# Side-chain replacements in a minibinder against a bacterial DUF3347 domain-containing protein

The target is a bacterial DUF3347 domain-containing protein, or possibly one domain of it.

Target sequence: MFKIILGLLLISNFTFAATERVKLPEQTKMEIINVLKVNENLHASFFKYDAGKVEKNAKDLVQAMDKINDPQVKKLLNYSKSQITQINPTQTREKNNQLYNMVSMALTHLINKYDLGNEYNIYYCPMEKKKWVQNSLKMKKSNNPYMPSMPHCGERLTDY

Starting binder sequence: MSFDFIDFEEMDPDERREMRQLLKKVAKELGMDDIDLDLDEEDLMFVMRMLNPDFERVFMRYMQ

In silico complex, binder last:
Amino acid sequence: MFKIILGLLLISNFTFAATERVKLPEQTKMEIINVLKVNENLHASFFKYDAGKVEKNAKDLVQAMDKINDPQVKKLLNYSKSQITQINPTQTREKNNQLYNMVSMALTHLINKYDLGNEYNIYYCPMEKKKWVQNSLKMKKSNNPYMPSMPHCGERLTDY
Amino acid sequence: MSFDFIDFEEMDPDERREMRQLLKKVAKELGMDDIDLDLDEEDLMFVMRMLNPDFERVFMRYMQ
Repeated sequence: MFKIILGLLLISNFTFAATERVKLPEQTKMEIINVLKVNENLHASFFKYDAGKVEKNAKDLVQAMDKINDPQVKKLLNYSKSQITQINPTQTREKNNQLYNMVSMALTHLINKYDLGNEYNIYYCPMEKKKWVQNSLKMKKSNNPYMPSMPHCGERLTDY
Repeated sequence: MSFDFIDFEEMDPDERREMRQLLKKVAKELGMDDIDLDLDEEDLMFVMRMLNPDFERVFMRYMQ
């Protein structure tokens, strides 16, 4: 039975999910959108990399995540908080990039699972093999947080 | 490897139960005994993938 569903998905239009993303109560949706909005600051702090700003914005992201009341979303994000709290100025940029990629993977999971509207989309740097989320309505170009020498390198993976 | 081909929202309750049992077996094999099994199956799979680099290899073996 489980394998039958997987086989059907592989045969049909697999380039995006066959069903719409999960709907959330409006309050929970707005709480997650607030996390994504706070992440815009953290994302931007990697452009002209400032480890102090990266740490401050990472702490703000944890605080935004703490405001989410939905038990399932809160439990999921608790795994991300252990990565976010390791982001600090004593780490190398390379390590903070790796930690931010893990944060971005959690945000990616939420955007793909839940209907959060169309403002936020997922981007991928093939050279770094890292993902990030940005507001596609505000930022028309890819704004890669991992490669300061190639700030617009990256592929938009979704069109929500 | 992406698991985007798995559509959790199309699973009926029996299929979700089978997926959860499979994920429990994978967690046990990988030594992830402290993972929160109260997560739904989609979130559980995501967390296991994030925390353990061997997840995909082991999961695909149980899928056979």

All structures and outcomes here are computed predictions, not laboratory measurements.

## Glu42 to Val

The variant carrying Glu42 to Val is predicted to bind worse than the incumbent, the best design so far. Glu42, in the binder's second helix, lies against target His109 and Lys113. Valine yields no reliable pose, perhaps because its branched side chain fits this polar spot or the helix poorly.

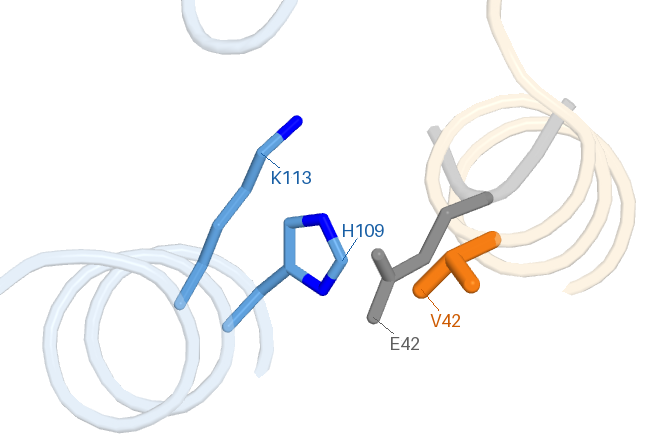
Binder Glu42 to Val beside target His109 and Lys113, with the old side chain gray, the new one orange and target residues blue. In every panel, a dashed line is a polar contact in that particular model; the description keeps to bonds found in a majority of the models.

## Glu18 to Asp

Glu18 to Asp leaves predicted binding about on par with the incumbent, and is not kept. In the first helix, glutamate grazes target Phe2, while the shorter aspartate grazes target Met1. Binder Phe5 loses target Phe14 at little apparent cost.

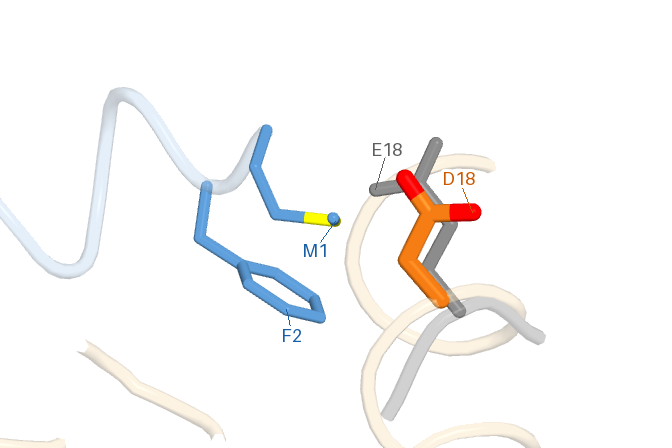
Glu18 to Asp near target Met1 and Phe2.

## Asp40 to Thr and Met50 to Ala

Prediction places Asp40 to Thr with Met50 to Ala far below the incumbent, without a dependable pose. The binder gives up both the salt bridge from loop residue Asp40 to target Lys113 and the long side chain resting on target Met102 and Met105. Either loss could be responsible.

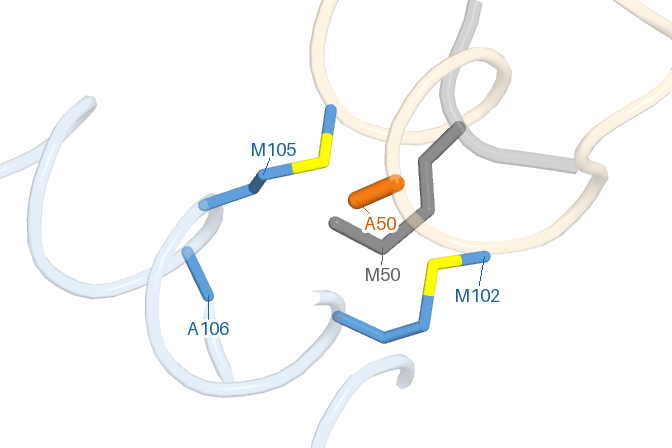
Met50 to Ala opposite target Met102, Met105 and Ala106.

## Asp43 to Ser and Phe46 to Tyr

The variant with Asp43 to Ser and Phe46 to Tyr is expected to bind less strongly. In the second helix, serine preserves the hydrogen bond to target His109 but loses contact with target Leu76 and the salt bridge to Lys113. Tyrosine retains the ring's packing and adds a hydrogen bond to the target's Leu76 backbone. The pose shifts, and the added bond may not offset the missing charge.

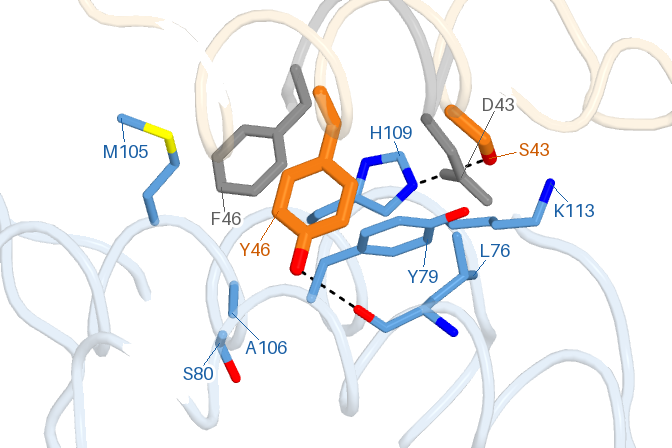
Phe46 to Tyr and Asp43 to Ser with target residues including Leu76, Met105, His109 and Lys113.

## Leu37 to Lys

With Leu37 to Lys, modelled binding improves, and the variant becomes the incumbent. Neither side chain at this loop position touches the target steadily, so the effect is presumably indirect. The pose shifts: the binder's Asp4 backbone hydrogen-bonds to target Asn112, and its Phe5 leaves target Phe14 for Leu157 and Thr158.

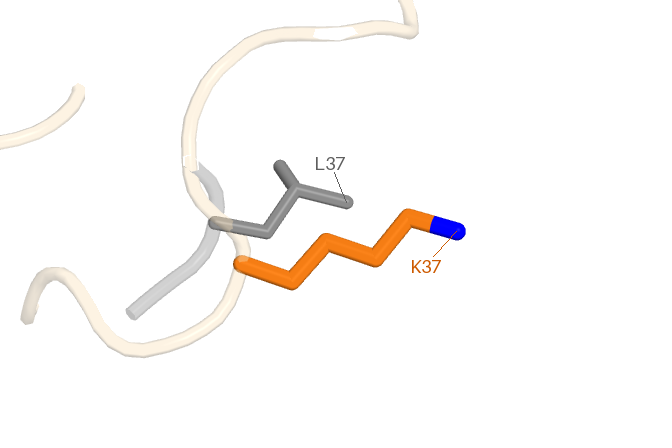
Leu37 to Lys, with no target residue close enough to be drawn.

## Met1 to Ile and Asp43 to Asn

A binder carrying Met1 to Ile and Asp43 to Asn underperforms the incumbent in prediction. Isoleucine loses methionine's contact with target Leu9. Asparagine hydrogen-bonds to target Gln72, His109, Lys113 and Tyr114 but, being neutral, cannot form the salt bridge. Binder Asp4 also loses its links to target Asn112 and Lys131, so the cause remains ambiguous.

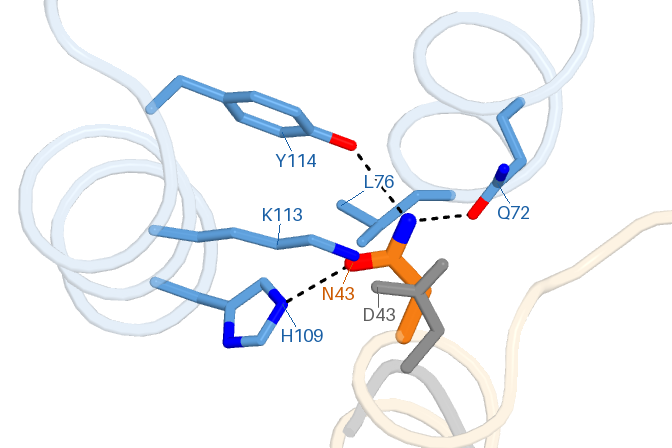
Asp43 to Asn among target Gln72, Leu76, His109, Lys113 and Tyr114.

## Asp43 to Gln and Met63 to Phe

The variant combining Asp43 to Gln and Met63 to Phe is predicted to bind far worse, and its placement is uncertain. Glutamine again removes the charge facing target Lys113. In the third helix, a rigid ring replaces the flexible methionine that fits against target Ile5, Leu6 and Leu9. Their effects cannot be separated.

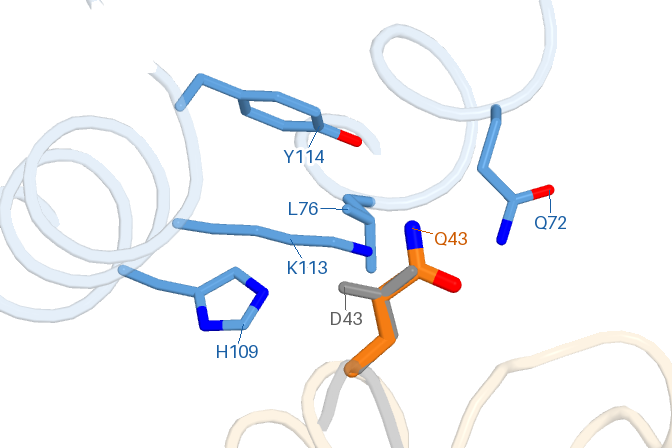
Asp43 to Gln, laid onto the earlier design's pose, near target Gln72, His109 and Lys113.

## Glu42 to Ala and Tyr62 to Ala

Glu42 to Ala with Tyr62 to Ala makes the binder superior in predicted binding, and both are carried forward. Ala42 only brushes target His109, and Ala62 gives up tyrosine's marginal contact with target Phe2. Binder Phe5 gains target Ile122, and binder Met50 gains target Met105. Alanine favors helices, which might help at either position and would fit valine's poorer showing at 42.

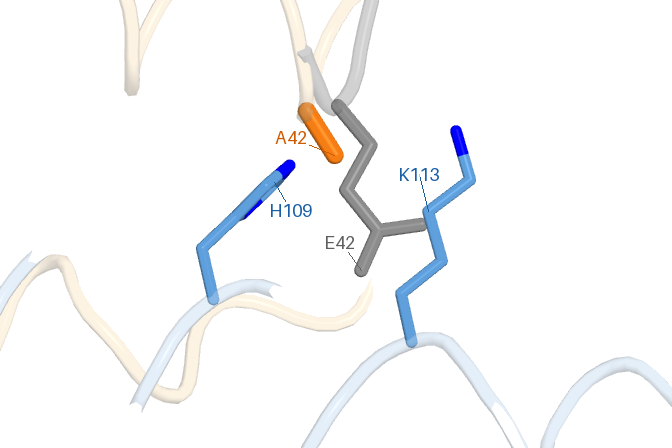
Glu42 to Ala beside target His109 and Lys113.

## Ala42 to Glu and Pro53 to Ala

Ala42 to Glu with Pro53 to Ala is computed to fall far below the incumbent. Glutamate returns to target His109 and Lys113, yet binder Asp4 loses its hold on target Thr108, Asn112 and Lys131. Neither residue at 53 makes steady contact, although removing proline may loosen that loop.

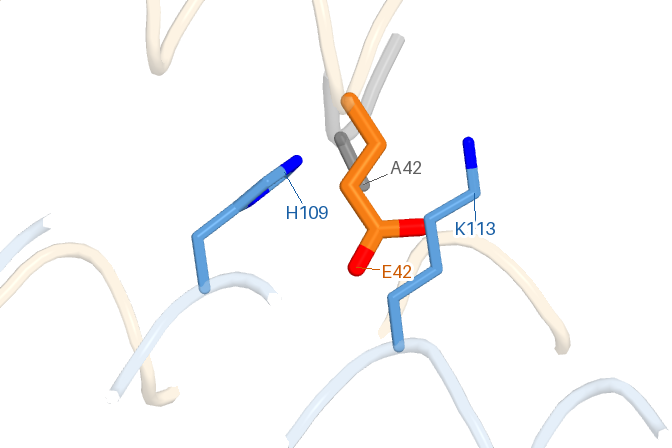
Ala42 to Glu next to target His109 and Lys113.

## Asp38 to Leu and Phe46 to Tyr

The variant with Asp38 to Leu and Phe46 to Tyr is expected to bind much less strongly, and no credible pose emerges. Asp38 has no steady contact in this incumbent, but leucine could disturb its acidic loop. Tyrosine adds a hydroxyl where phenylalanine meets target Leu76, Met105, Ala106 and His109, a largely nonpolar patch.

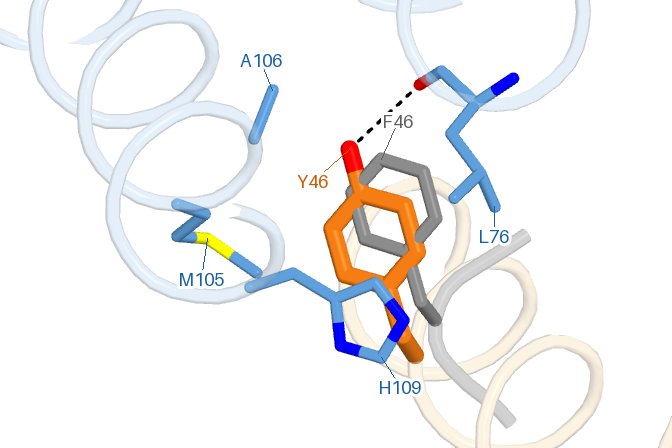
Phe46 to Tyr against target Leu76, Met105, Ala106 and His109.

## Glu9 to Asn and Glu15 to Phe

With Glu9 to Asn and Glu15 to Phe, modelled binding is essentially unaffected, and the incumbent stays. Asparagine drops the loop's contact with target Thr19, and binder Asp7 loses its hydrogen bond to that residue's backbone. Phenylalanine gives the first helix a new hydrophobic contact with target Ile5. Gain and loss may cancel.

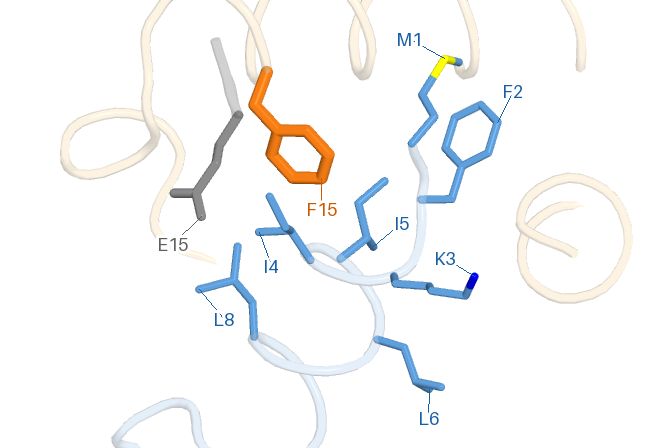
Glu15 to Phe near the target's N-terminal residues, including Phe2, Ile4 and Ile5.

## Glu10 to Ser and Phe46 to Val

A binder carrying Glu10 to Ser and Phe46 to Val outperforms the incumbent in prediction and succeeds it. Serine loses contact with target Ala17 and the hydrogen bond to Thr19, while valine retains only target His109 among the ring's partners. The pose shifts, however: binder Asp38 forms a salt bridge with target Lys75, the binder's Asp36 backbone hydrogen-bonds to target Tyr79, and binder Glu9 meets target Val22. The smaller side chains may permit this reseating, though neither can be credited alone.

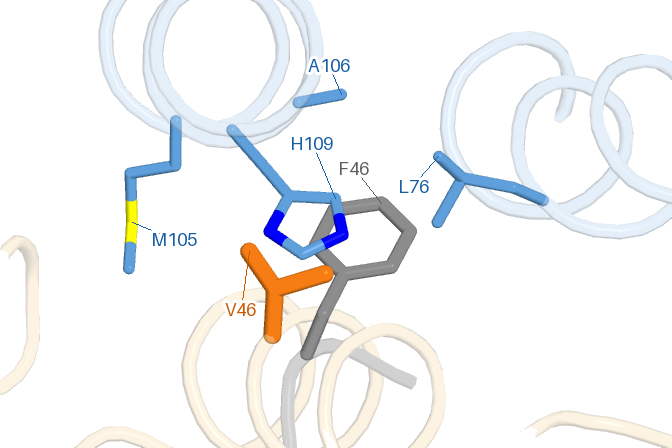
Phe46 to Val facing target Leu76, Met105, Ala106 and His109.

## Ala42 to Glu and Leu51 to Ile

The variant combining Ala42 to Glu and Leu51 to Ile is predicted to bind far worse. Glutamate merely skims target His109 and Lys113. Leucine in the second helix spans target Tyr79 and Gln83, whereas isoleucine, branched nearer the backbone, reaches only Tyr79. Binder Asp4 and Phe5 also lose target Asn112 and Thr158, respectively.

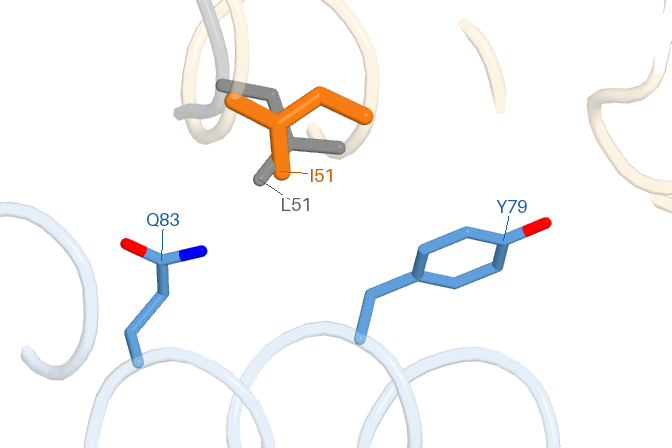
Leu51 to Ile beside target Tyr79 and Gln83.

## Leu22 to Phe and Val47 to Phe

Leu22 to Phe with Val47 to Phe leaves the binder greatly inferior in predicted binding, with no trustworthy pose. Binder Leu22 rests on target Phe2, and binder Val47 on target Tyr79. Both replacements stay hydrophobic, so excess bulk at one or both sites is a plausible cause.

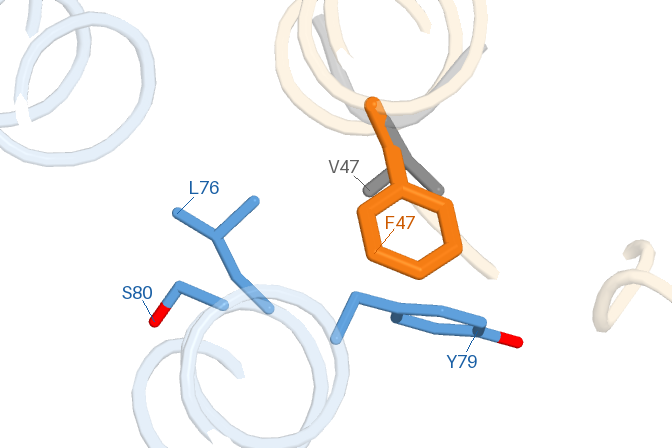
Val47 to Phe, laid onto the earlier design's pose, near target Leu76, Tyr79 and Ser80.

## Asp38 to Gly

Prediction places Asp38 to Gly far below the incumbent, without a well-defined pose. Glycine removes the carboxylate paired with target Lys75 and makes the loop more flexible. As the only replacement, it shows that this position matters, plausibly through both charge and loop shape.

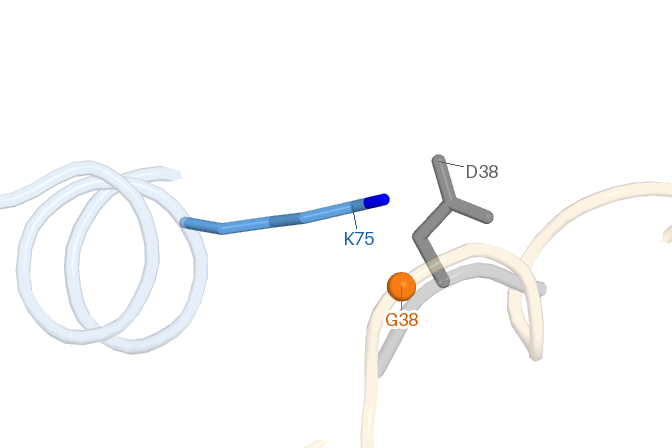
Asp38 to Gly opposite target Lys75.

## Leu51 to Ile and Arg57 to Glu

The variant with Leu51 to Ile and Arg57 to Glu is expected to bind much less strongly and cannot be placed reliably. Isoleucine again alters the fit against target Tyr79 and Gln83. Arg57 has no steady target contact, but reversing its charge could unsettle the third helix. Suspicion falls on the recurring isoleucine, without proof.

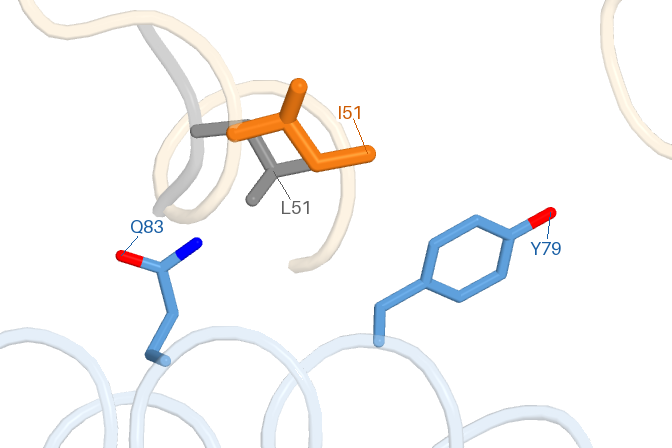
Leu51 to Ile with target Tyr79 and Gln83.

## Asp7 to Glu and Asp38 to Gly

With Asp7 to Glu and Asp38 to Gly, modelled binding suffers severely and the pose is unresolved. Binder Asp7 hydrogen-bonds to the backbone and side chain of target Thr19, a geometry that longer glutamate might miss. Gly38 alone already causes a large decline, so the effect of Glu7 is unknown.

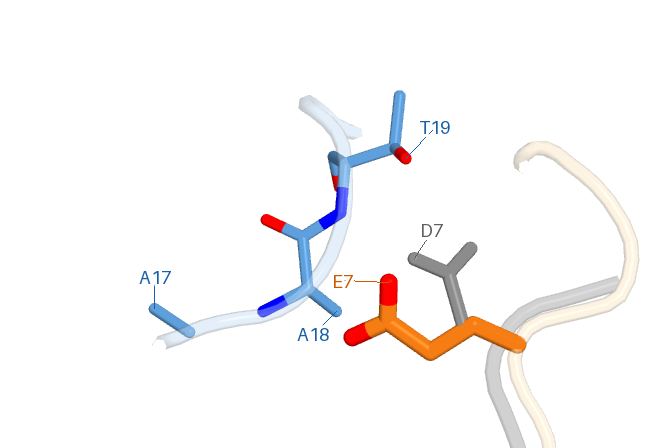
Asp7 to Glu, laid onto the earlier design's pose, near target Ala17, Ala18 and Thr19.

## Leu22 to Val

A binder carrying Leu22 to Val underperforms the incumbent in prediction. Valine in the first helix makes no steady contact with target Phe2, presumably because it is too short, and binder Asp43 loses its hydrogen bond to target Gln72.

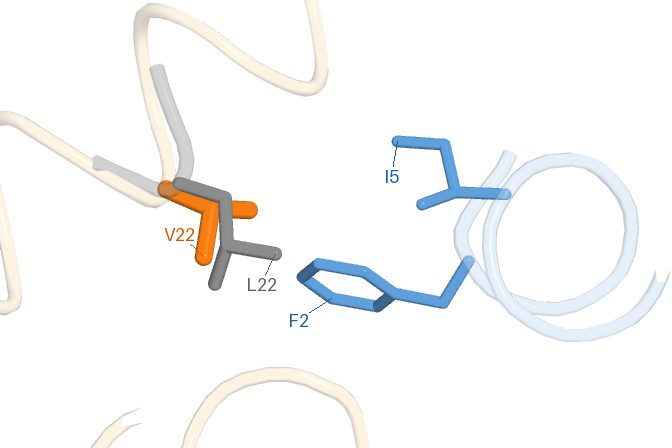
Leu22 to Val near target Phe2 and Ile5.

## The resulting design

The best design carries Glu10 to Ser, Leu37 to Lys, Glu42 to Ala, Phe46 to Val and Tyr62 to Ala. It is predicted to bind far better than the starting binder, with a confidently modelled interface.

Final binder sequence: MSFDFIDFESMDPDERREMRQLLKKVAKELGMDDIDKDLDEADLMVVMRMLNPDFERVFMRAMQ

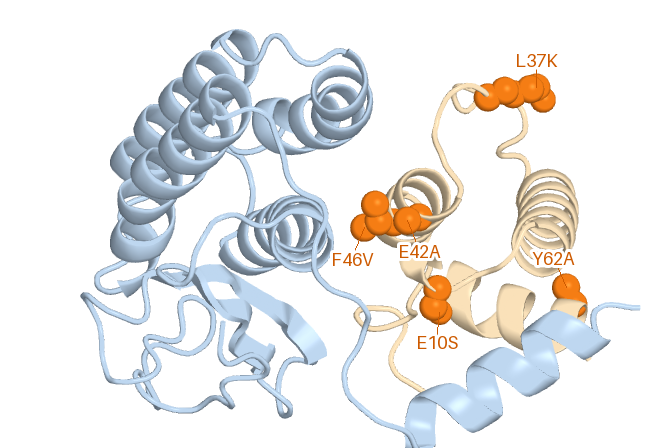
The final complex, with the target pale blue, the binder pale orange and side chains that differ from the start as orange spheres.

## What the target asks of a binder

The predictions favor acidic side chains facing the target's lysines: binder Asp36 and Asp38 at Lys75, Asp40 and Asp43 at Lys113, and Asp4 at Lys131. Only Asp38 is tested alone, but every variant that neutralizes position 40 or 43 also fares worse.

They also favor aliphatic side chains of suitable reach. Binder Val47, Met50 and Leu51 cover target Tyr79 and its surroundings, while binder Leu22 and Met63 meet the target's hydrophobic N-terminal segment. The binder's opening loop adds Phe5 against target Leu157 and Thr158, and Asp7 hydrogen-bonded to target Thr19.

Near target His109, small residues are preferred, namely Ala42 and Val46, although each arrives with a second replacement. Lysine is favored over leucine at binder position 37 despite making no steady contact. The predictions argue against Gly38, Val42 and Val22 directly, and, on evidence from paired replacements, against Tyr46, Ala50, Ile51, a return to Glu42, and phenylalanine at 22, 47 or 63.